# Reading a nanobody interface with a DUF2922 protein

The starting design is a nanobody (VHH) modelled against a helix and the neighboring strands and loops of a DUF2922 domain-containing protein from Tissierellales. All structures and binding changes here come from a computational model, and none is measured.

Target: MAESKIQMNFKTSGNKKVSISVDNPKESLTSTDIKNVMDGIVTANIFDYKGESLAEVVNAKTITTETEEITF

Starting design: QLQLVESGGGLVQPGGSLRLSCEASGFDVSVSQMGWYRQAPGKQRELVAYIFLFDLIKYADSVKGRFTISRDNAKNTVYLQMNSLRPEDTAIYYCAKFSKDPSGPPGLYWGKGTPVTVSS

The predicted pose of the binder on its target:
């Protein structure tokens, strides 16, 4: 069974790396859709990492994990 | 033309509840990033709750467990259910929508606000 997630990568105002992930997204998303979400996250300014806000969109990755059970 | 119309504010006693509504026109709530901010007298506007795409929802620490944001796509409306209200929740509450103008930086489009007063 395949599992997927979208990992959204940012940098804080202090240049620290931060990731936010969404498990098993329900629909096929374009790169534009993902960038708009990330821009919205920075604009909303709701995520705080030890006094630092998310300040820069870096990239996003789709991570797919496939697992096959070996039966005996 | 984009329009956000907030309603449901008013005077309520501590411990009471209110449900704010933000009716949208000119765009589709179901594919939008939207939320609620508030501004108390003499203070800066602060985020209360926000819905991103992918069903990601974030709340300010001060309202977690008491407020719930939701949307009704059929009515093109975003709600803020506010329970266990406290005097410090007194503010003007603003609906906001993420907007990216092709010719400008990303930003927030604001409604006119609906006042909420929590007082005995």
């Amino acid at each position: 069974m395949a599992e997927s997630k979208i990992q959204m990568n940012f940098k804080t105002s202090g240049n620290k790396k931060v990731s936010i992930s969404v498990d098993n997204p329900k629909e096929s998303l374009t790169s534009t859709d993902i960038k708009n979400v990330m821009d919205g996250i920075v604009t909303a300014n709701i995520f705080d990492y030890k006094g630092e806000s998310l300040a820069e969109v870096v990239n996003a990755k789709t991570i797919t994990t496939e697992t096959e059970e070996i039966t005996f | 033309q984009l329009q956000l119309v907030e309603s449901g504010g008013g005077l309520v006693q501590p411990g009471g509840s209110l449900r704010l509504s933000c009716e949208a026109s000119g765009f589709d709530v179901s594919v939008s990033q939207m939320g609620w901010y508030r501004q108390a007298p003499g203070k800066q506007r602060e985020l209360v709750a926000y819905i991103f795409l992918f069903d990601l929802i974030k709340y300010a620490d001060s309202v977690k467990g008491r407020f719930t944001i939701s949307r009704d796509n059929a009515k093109n409306t975003v709600y803020l259910q506010m329970n266990s209200l406290r005097p410090e929740d007194t503010a003007i509450y603003y609906c906001a929508k993420f907007s990216k103008d092709p010719s400008g930086p990303p930003g927030l489009y604001w409604g006119k606000g609906t006042p909420v007063t929590v007082s005995s």

Numbering runs sequentially along each chain, without an antibody scheme. Residues belong to the binder unless marked as the target's.

In CDR2, F52 covers target G40, I41, A44, I46 and F47, L53 meets target V37, and F54 nestles among target V22, L29, I34 and V37. D55 pairs with target K26. In CDR3, F98, P106 and L108 lie along the helix, where K100 forms a salt bridge with target D39. Q33 in CDR1 and framework Y37 hydrogen-bond to the target's backbone.

Each mutant is built from and compared with the reference, the best design so far.

## Mutant 1

What follows from F54->S and Y59->F?

Prediction: The mutant underperforms in silico. F54 had occupied a hydrophobic patch, while Y59 only grazed target I46. Small, polar serine probably suits that patch poorly, but the mutant cannot be placed reliably and the swaps are not separated.

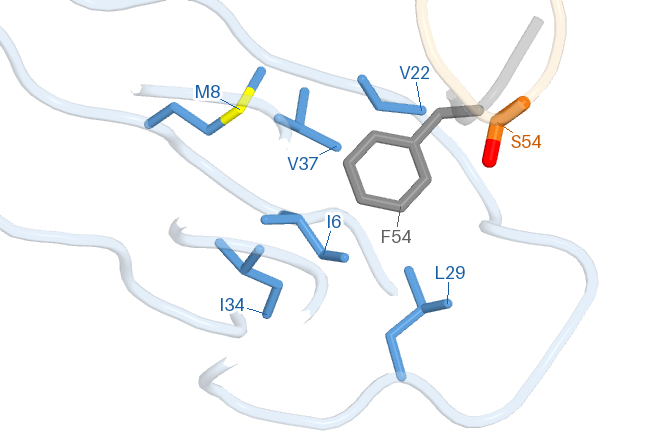
F54->S overlaid on the earlier pose, with the old side chain gray, the new one orange, and target residues including V22, L29 and V37 blue. Dashes in these pictures mark polar contacts in a single prediction; the text goes by what most predictions agree on, which may be fewer bonds.

## Mutant 2

How do Q33->M, Y59->A, F98->D and G107->Q fare together?

Prediction: They are predicted to be neutral, and the reference stays. The binder adopts another pose: M33 meets target G40, I41 and I46, D98 touches target A44, and Q107 bonds backbone to backbone with target N45. A59 has no lasting contact. The new interactions may offset those that Q33 and F98 provided.

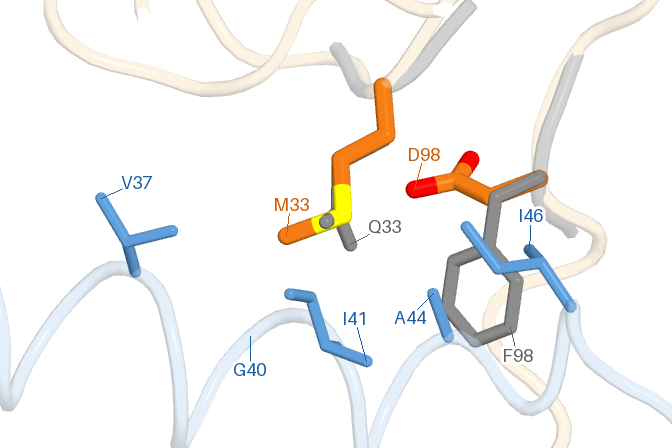
Q33->M and F98->D near target G40, I41 and A44, with the old binder overlaid on the new pose.

## Mutant 3

Where do D28->T, L53->R, F54->L and K58->F leave the design?

Prediction: It ranks higher and becomes the reference, carrying all four swaps. R53 keeps the contact with target V37, reaches target L29 and forms a salt bridge with target E27. Arginine's long stem and charged tip plausibly suit this boundary between nonpolar and acidic surface.

L54 sits against target I6, V22 and L29, with a backbone hydrogen bond to target E27, and L56 now meets target V22. F58 retains target I46, while T28 stays off the interface. No swap can claim the gain alone.

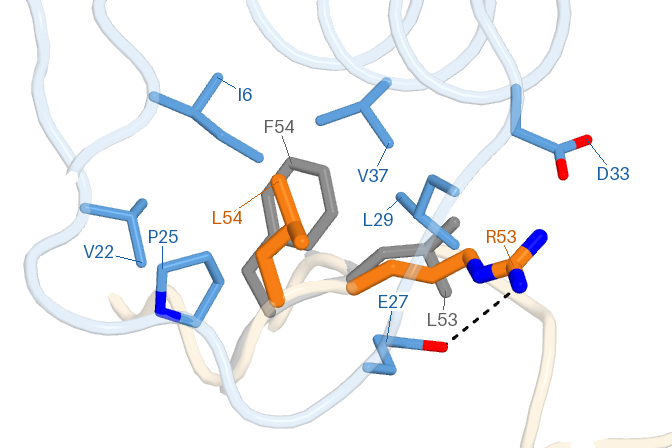
F54->L and L53->R beside target I6, V22, E27 and L29.

## Mutant 4

What is the effect of Q33->Y, L54->V, D55->E and F98->P?

Prediction: Predicted binding is far weaker, and no dependable pose emerges. The swaps alter Q33's hydrogen-bonding group, L54's hydrophobic fit and F98's cover of the helix at once, whereas D55 had little contact. Proline may also distort CDR3, though the cause remains unresolved.

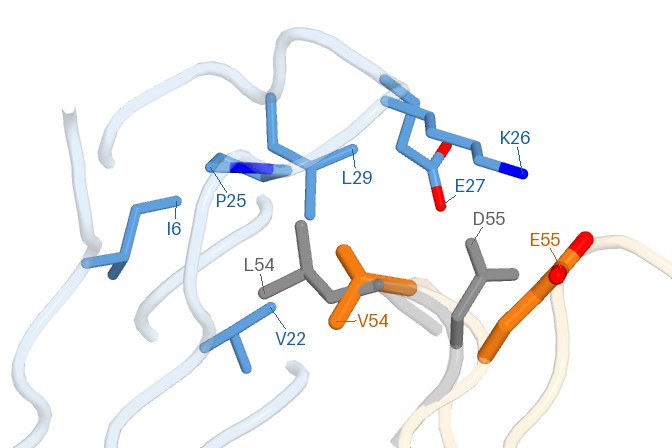
L54->V and D55->E overlaid on the earlier pose near target V22, K26 and L29.

## Mutant 5

What does P105->R do in CDR3?

Prediction: It comes out ahead in the prediction and joins the reference. Neither side chain touches the target consistently. Nearby, however, K100 gains a hydrogen bond to target N36, and both K100 and P106 settle against target D39. The benefit seems indirect, perhaps because replacing proline lets the loop adjust.

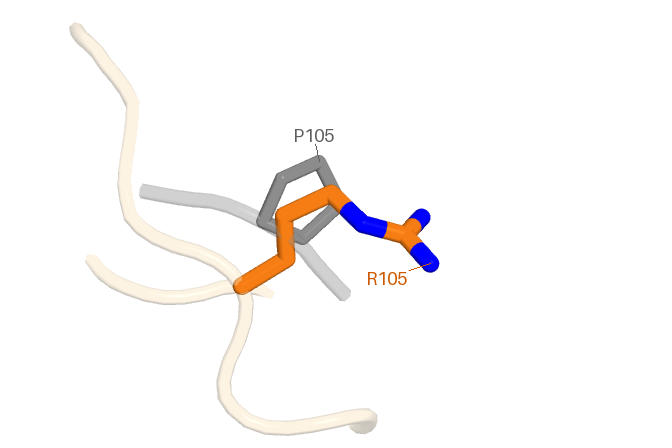
P105->R, with no target residue near enough to draw.

## Mutant 6

How does the combination L54->F, L56->V, F58->M and F98->H compare?

Prediction: It ranks lower. In a shifted pose, F54 trades target I6 and V22 for target D33 and V37, V56 leaves target I20, and M58 leaves target I46. H98 hydrogen-bonds to the backbone of target G40, but Q33 loses its hold on the helix. The new contacts apparently fail to repay those losses.

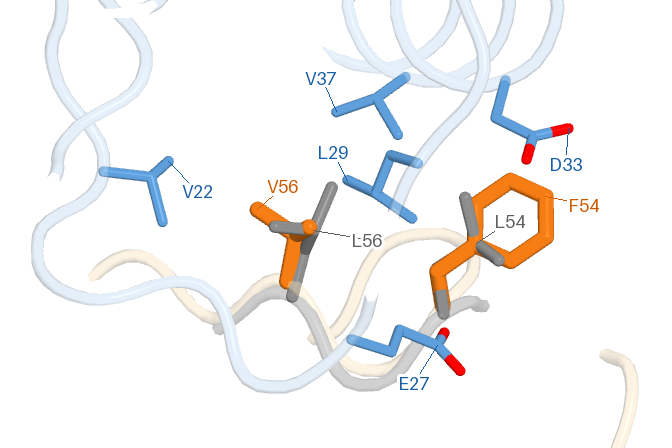
L54->F and L56->V near target V22, L29 and V37, with the old binder overlaid on the new pose.

## Mutant 7

What happens with L56->E and K100->Y?

Prediction: The pair is predicted to be strongly deleterious. E56 keeps target V22 but loses target I20, and Y100 replaces the salt bridge to target D39 with a hydrogen bond. The pose moves, separating R53 from target E27 and F52 from target G40 and A44. A carboxylate on a nonpolar strand surface may be costly, but either swap could contribute.

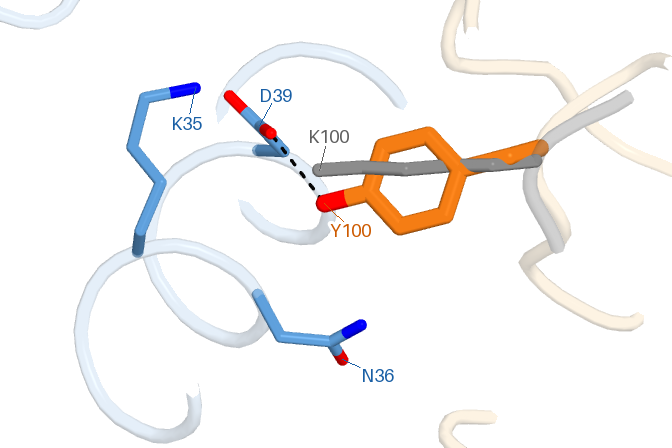
K100->Y beside target K35, N36 and D39.

## Mutant 8

How does K100->T fare alone?

Prediction: This mutant comes out behind in the prediction. Lysine had bonded to target N36 and D39, despite the like charge of nearby target K35. Threonine only brushes target N36, and P106 also loses target D39. A short, beta-branched side chain may support this loop poorly.

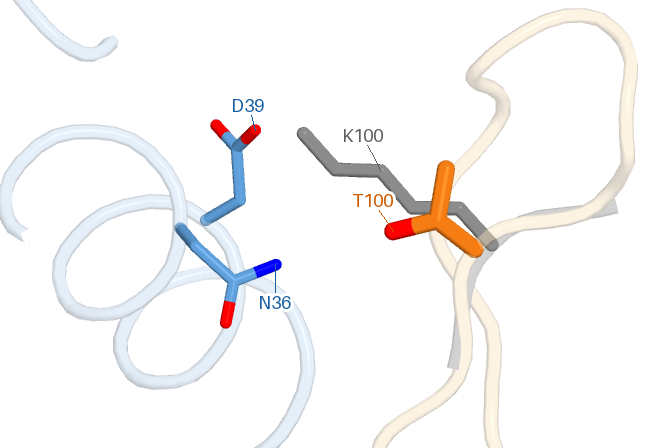
K100->T beside target N36 and D39.

## Mutant 9

What results from R53->K, L54->K, F98->V and K100->S?

Prediction: Predicted binding is weaker. The binder sits differently, without the salt bridges R53 made to target E27 and D33. K54 lies against target L29 and D33, V98 moves to target A44 and I46, and S100 disengages. Keeping a positive charge at position 53 does not preserve the arrangement amid these swaps.

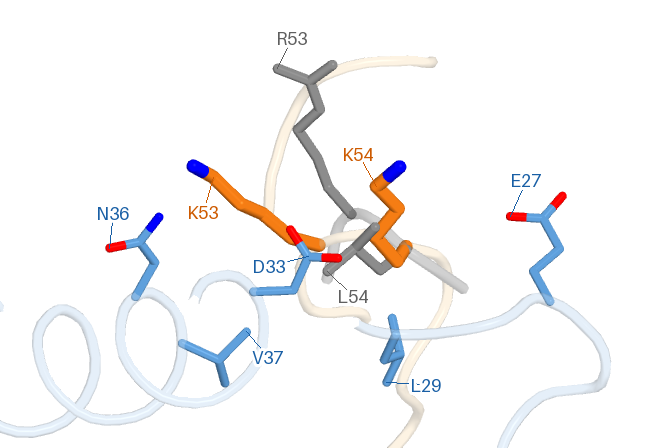
L54->K and R53->K near target E27, L29 and D33, with the old binder overlaid on the new pose.

## Mutant 10

What does the reversion R53->L do by itself?

Prediction: Leucine underperforms in silico. It still touches target V37 but cannot pair with target E27 or D33. Although L47 and L54 pick up nonpolar contacts, the result suggests that arginine's salt bridges are worth more.

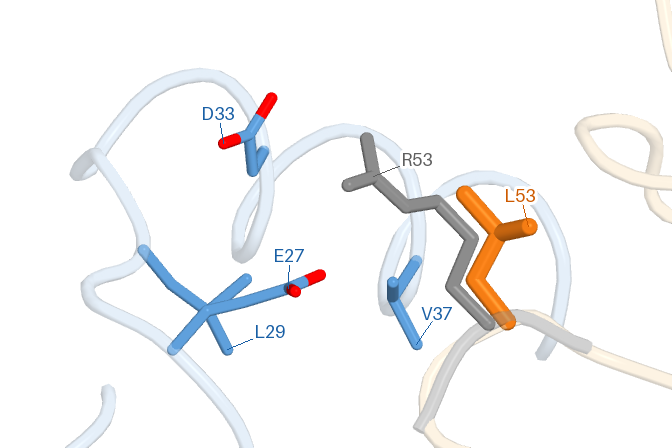
R53->L near target E27, D33 and V37.

## Mutant 11

How does R53->L fare alongside D55->G?

Prediction: The mutant ranks lower than the reference. Arginine's salt bridges disappear again, G55 gives up a faint contact with target K26, and L54 exchanges target I6 for target V37. Given mutant 10, losing arginine could be explanation enough.

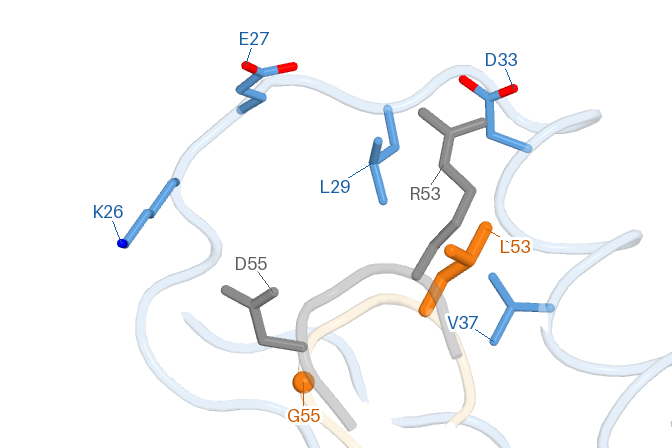
R53->L and D55->G near target K26, E27 and D33.

## Mutant 12

What is expected of F98->H on its own?

Prediction: The swap is predicted to be deleterious. Histidine stays against target D39 and G40 and hydrogen-bonds to target N36, but leaves target T43. K100 meanwhile loses its own bond to target N36. The larger nonpolar ring probably better covers the helix surface exposed at target G40.

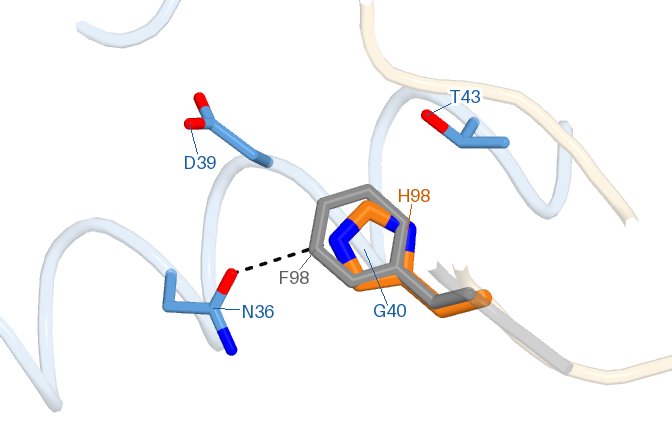
F98->H against target N36, D39, G40 and T43.

## Mutant 13

Where do R53->G, L54->F, D55->G and F58->K place the design?

Prediction: It comes out behind in the prediction. F54 spreads across target M8, V22, L29, I34 and V37, and K58 reaches target F47. Yet the glycines offer almost no contact, and Y50 loses target A44. Broader hydrophobic contact seemingly cannot make up for the missing arginine and a more flexible loop.

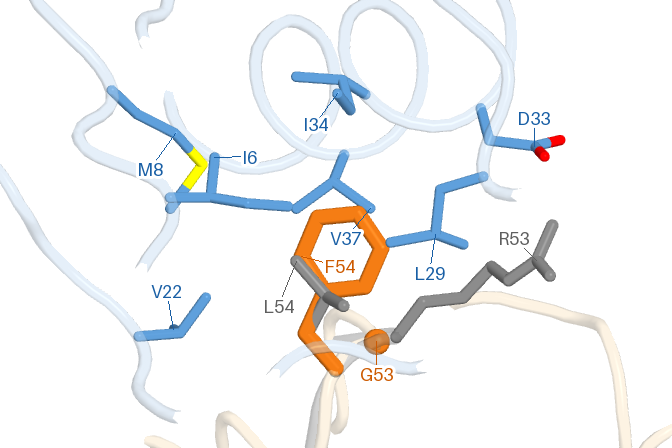
L54->F and R53->G among target M8, V22, L29, D33 and V37.

## Mutant 14

What comes of F52->D and S99->V?

Prediction: The mutant outperforms the reference in silico and replaces it. F52 had covered target G40, I41, A44 and I46, whereas D52 only skims target V37 and I41. Position 99 makes no persistent contact either way.

Elsewhere, L47 gains target A44, Y50 gains target I41 and R53 presses against target D33, although L54 loses target I6. Removing the ring may let its neighbors close in, or valine may steady CDR3. The contacts do not settle which.

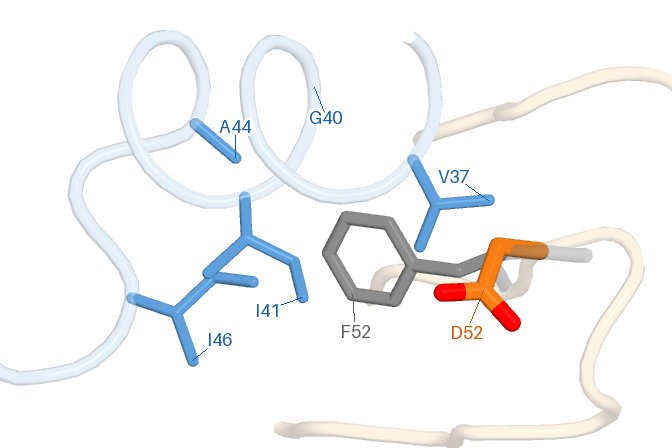
F52->D near target V37, G40, I41 and A44.

## Mutant 15

How does P106->R compare?

Prediction: It ranks about level and is not kept. Arginine preserves proline's contact with target D39, adds a salt bridge to it and reaches target V42. The cost of ordering and desolvating a long charged side chain may cancel the gain.

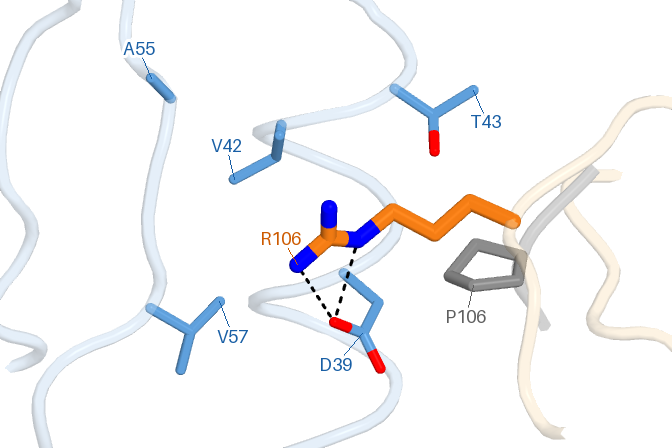
P106->R near target D39, V42 and T43.

## Mutant 16

What follows from K100->L?

Prediction: Predicted binding is essentially unchanged, and K100 stays. Leucine gives up the bonds to target N36 and D39, but also removes the repulsion from target K35, so these effects may balance. Threonine removed that repulsion too and ranked lower, so side-chain shape or the changed reference may account for the difference.

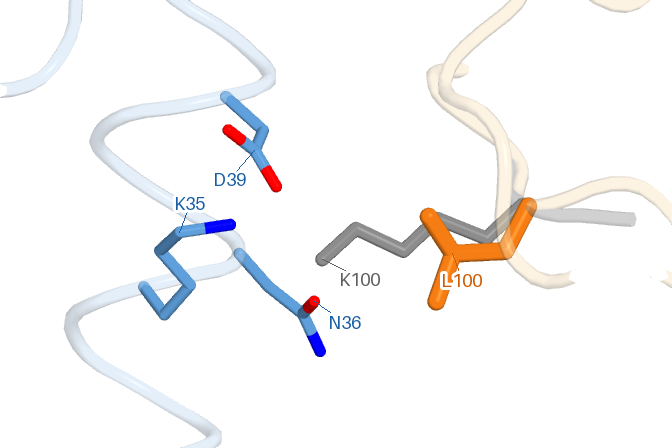
K100->L beside target K35, N36 and D39.

## Mutant 17

What do F98->M and P106->L do together?

Prediction: They underperform in silico. M98 keeps target G40 and trades target T43 for target A44, while L106 touches target D39 and T43. Q33 gains a hydrogen bond to the backbone of target V37, but R53 and K100 fit less closely against target D33 and D39, respectively. Losing the flat ring is a plausible cause, though not isolated here.

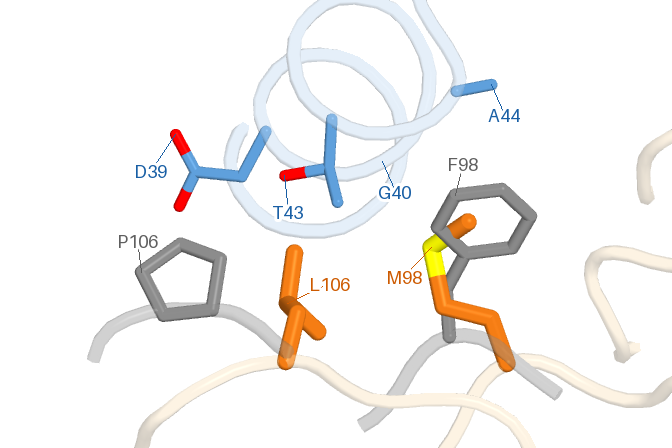
F98->M and P106->L along target D39, G40, T43 and A44.

## Mutant 18

What is the effect of the reversion F58->K?

Prediction: It is predicted to be neutral, so F58 remains. Lysine keeps target I46 and exchanges target I20 for target F47, which Y50 also gains. L54, P106 and L108 each shed contact. Lysine's hydrocarbon stem can apparently stand in for the ring.

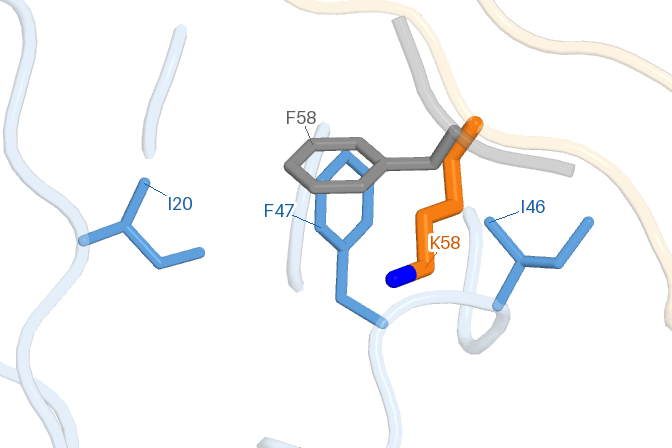
F58->K near target I20, I46 and F47.

## What the predictions favor

The best design is mutant 14, which carries D28->T, F52->D, L53->R, F54->L, K58->F, S99->V and P105->R. It ranks far higher than the start, with moderate confidence in its predicted interface.

Final design: QLQLVESGGGLVQPGGSLRLSCEASGFTVSVSQMGWYRQAPGKQRELVAYIDRLDLIFYADSVKGRFTISRDNAKNTVYLQMNSLRPEDTAIYYCAKFVKDPSGRPGLYWGKGTPVTVSS

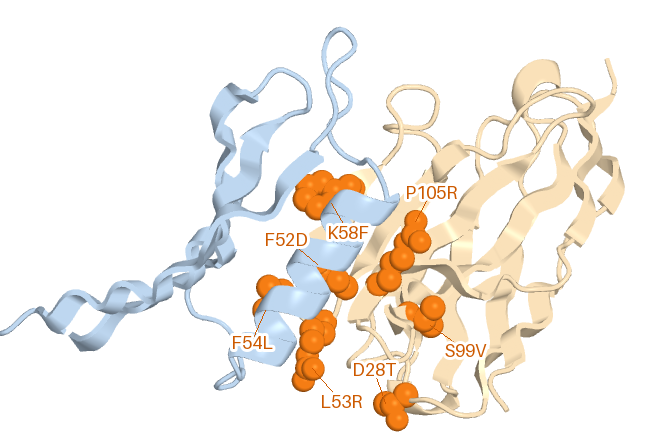
The final complex, with the target pale blue, the binder pale orange and side chains that differ from the start as orange spheres.

The predictions most clearly favor arginine at position 53, bridging target E27 and D33 while resting on target V37, and phenylalanine at 98, covering target G40 and T43. Single swaps support both. Leucines at 54 and 56 suit the nonpolar surface around target V22, although that evidence comes from combined swaps. L47 and Y50 cover target A44 and I46, and position 58 accepts phenylalanine or lysine.

Lysine at 100 pairs with target D39, but leucine does about as well in the final design, and another salt bridge from position 106 brings no predicted gain. Residues with little direct contact also count: R105 is favored, as is D52 together with V99.

The predictions argue against leucine at 53, histidine at 98 and threonine at 100 and, less directly, against polar or charged side chains at 54 and 56. Overall, they favor a binder that keeps the target's nonpolar helix and strand surfaces covered and reaches the acidic rim with a long, positively charged side chain.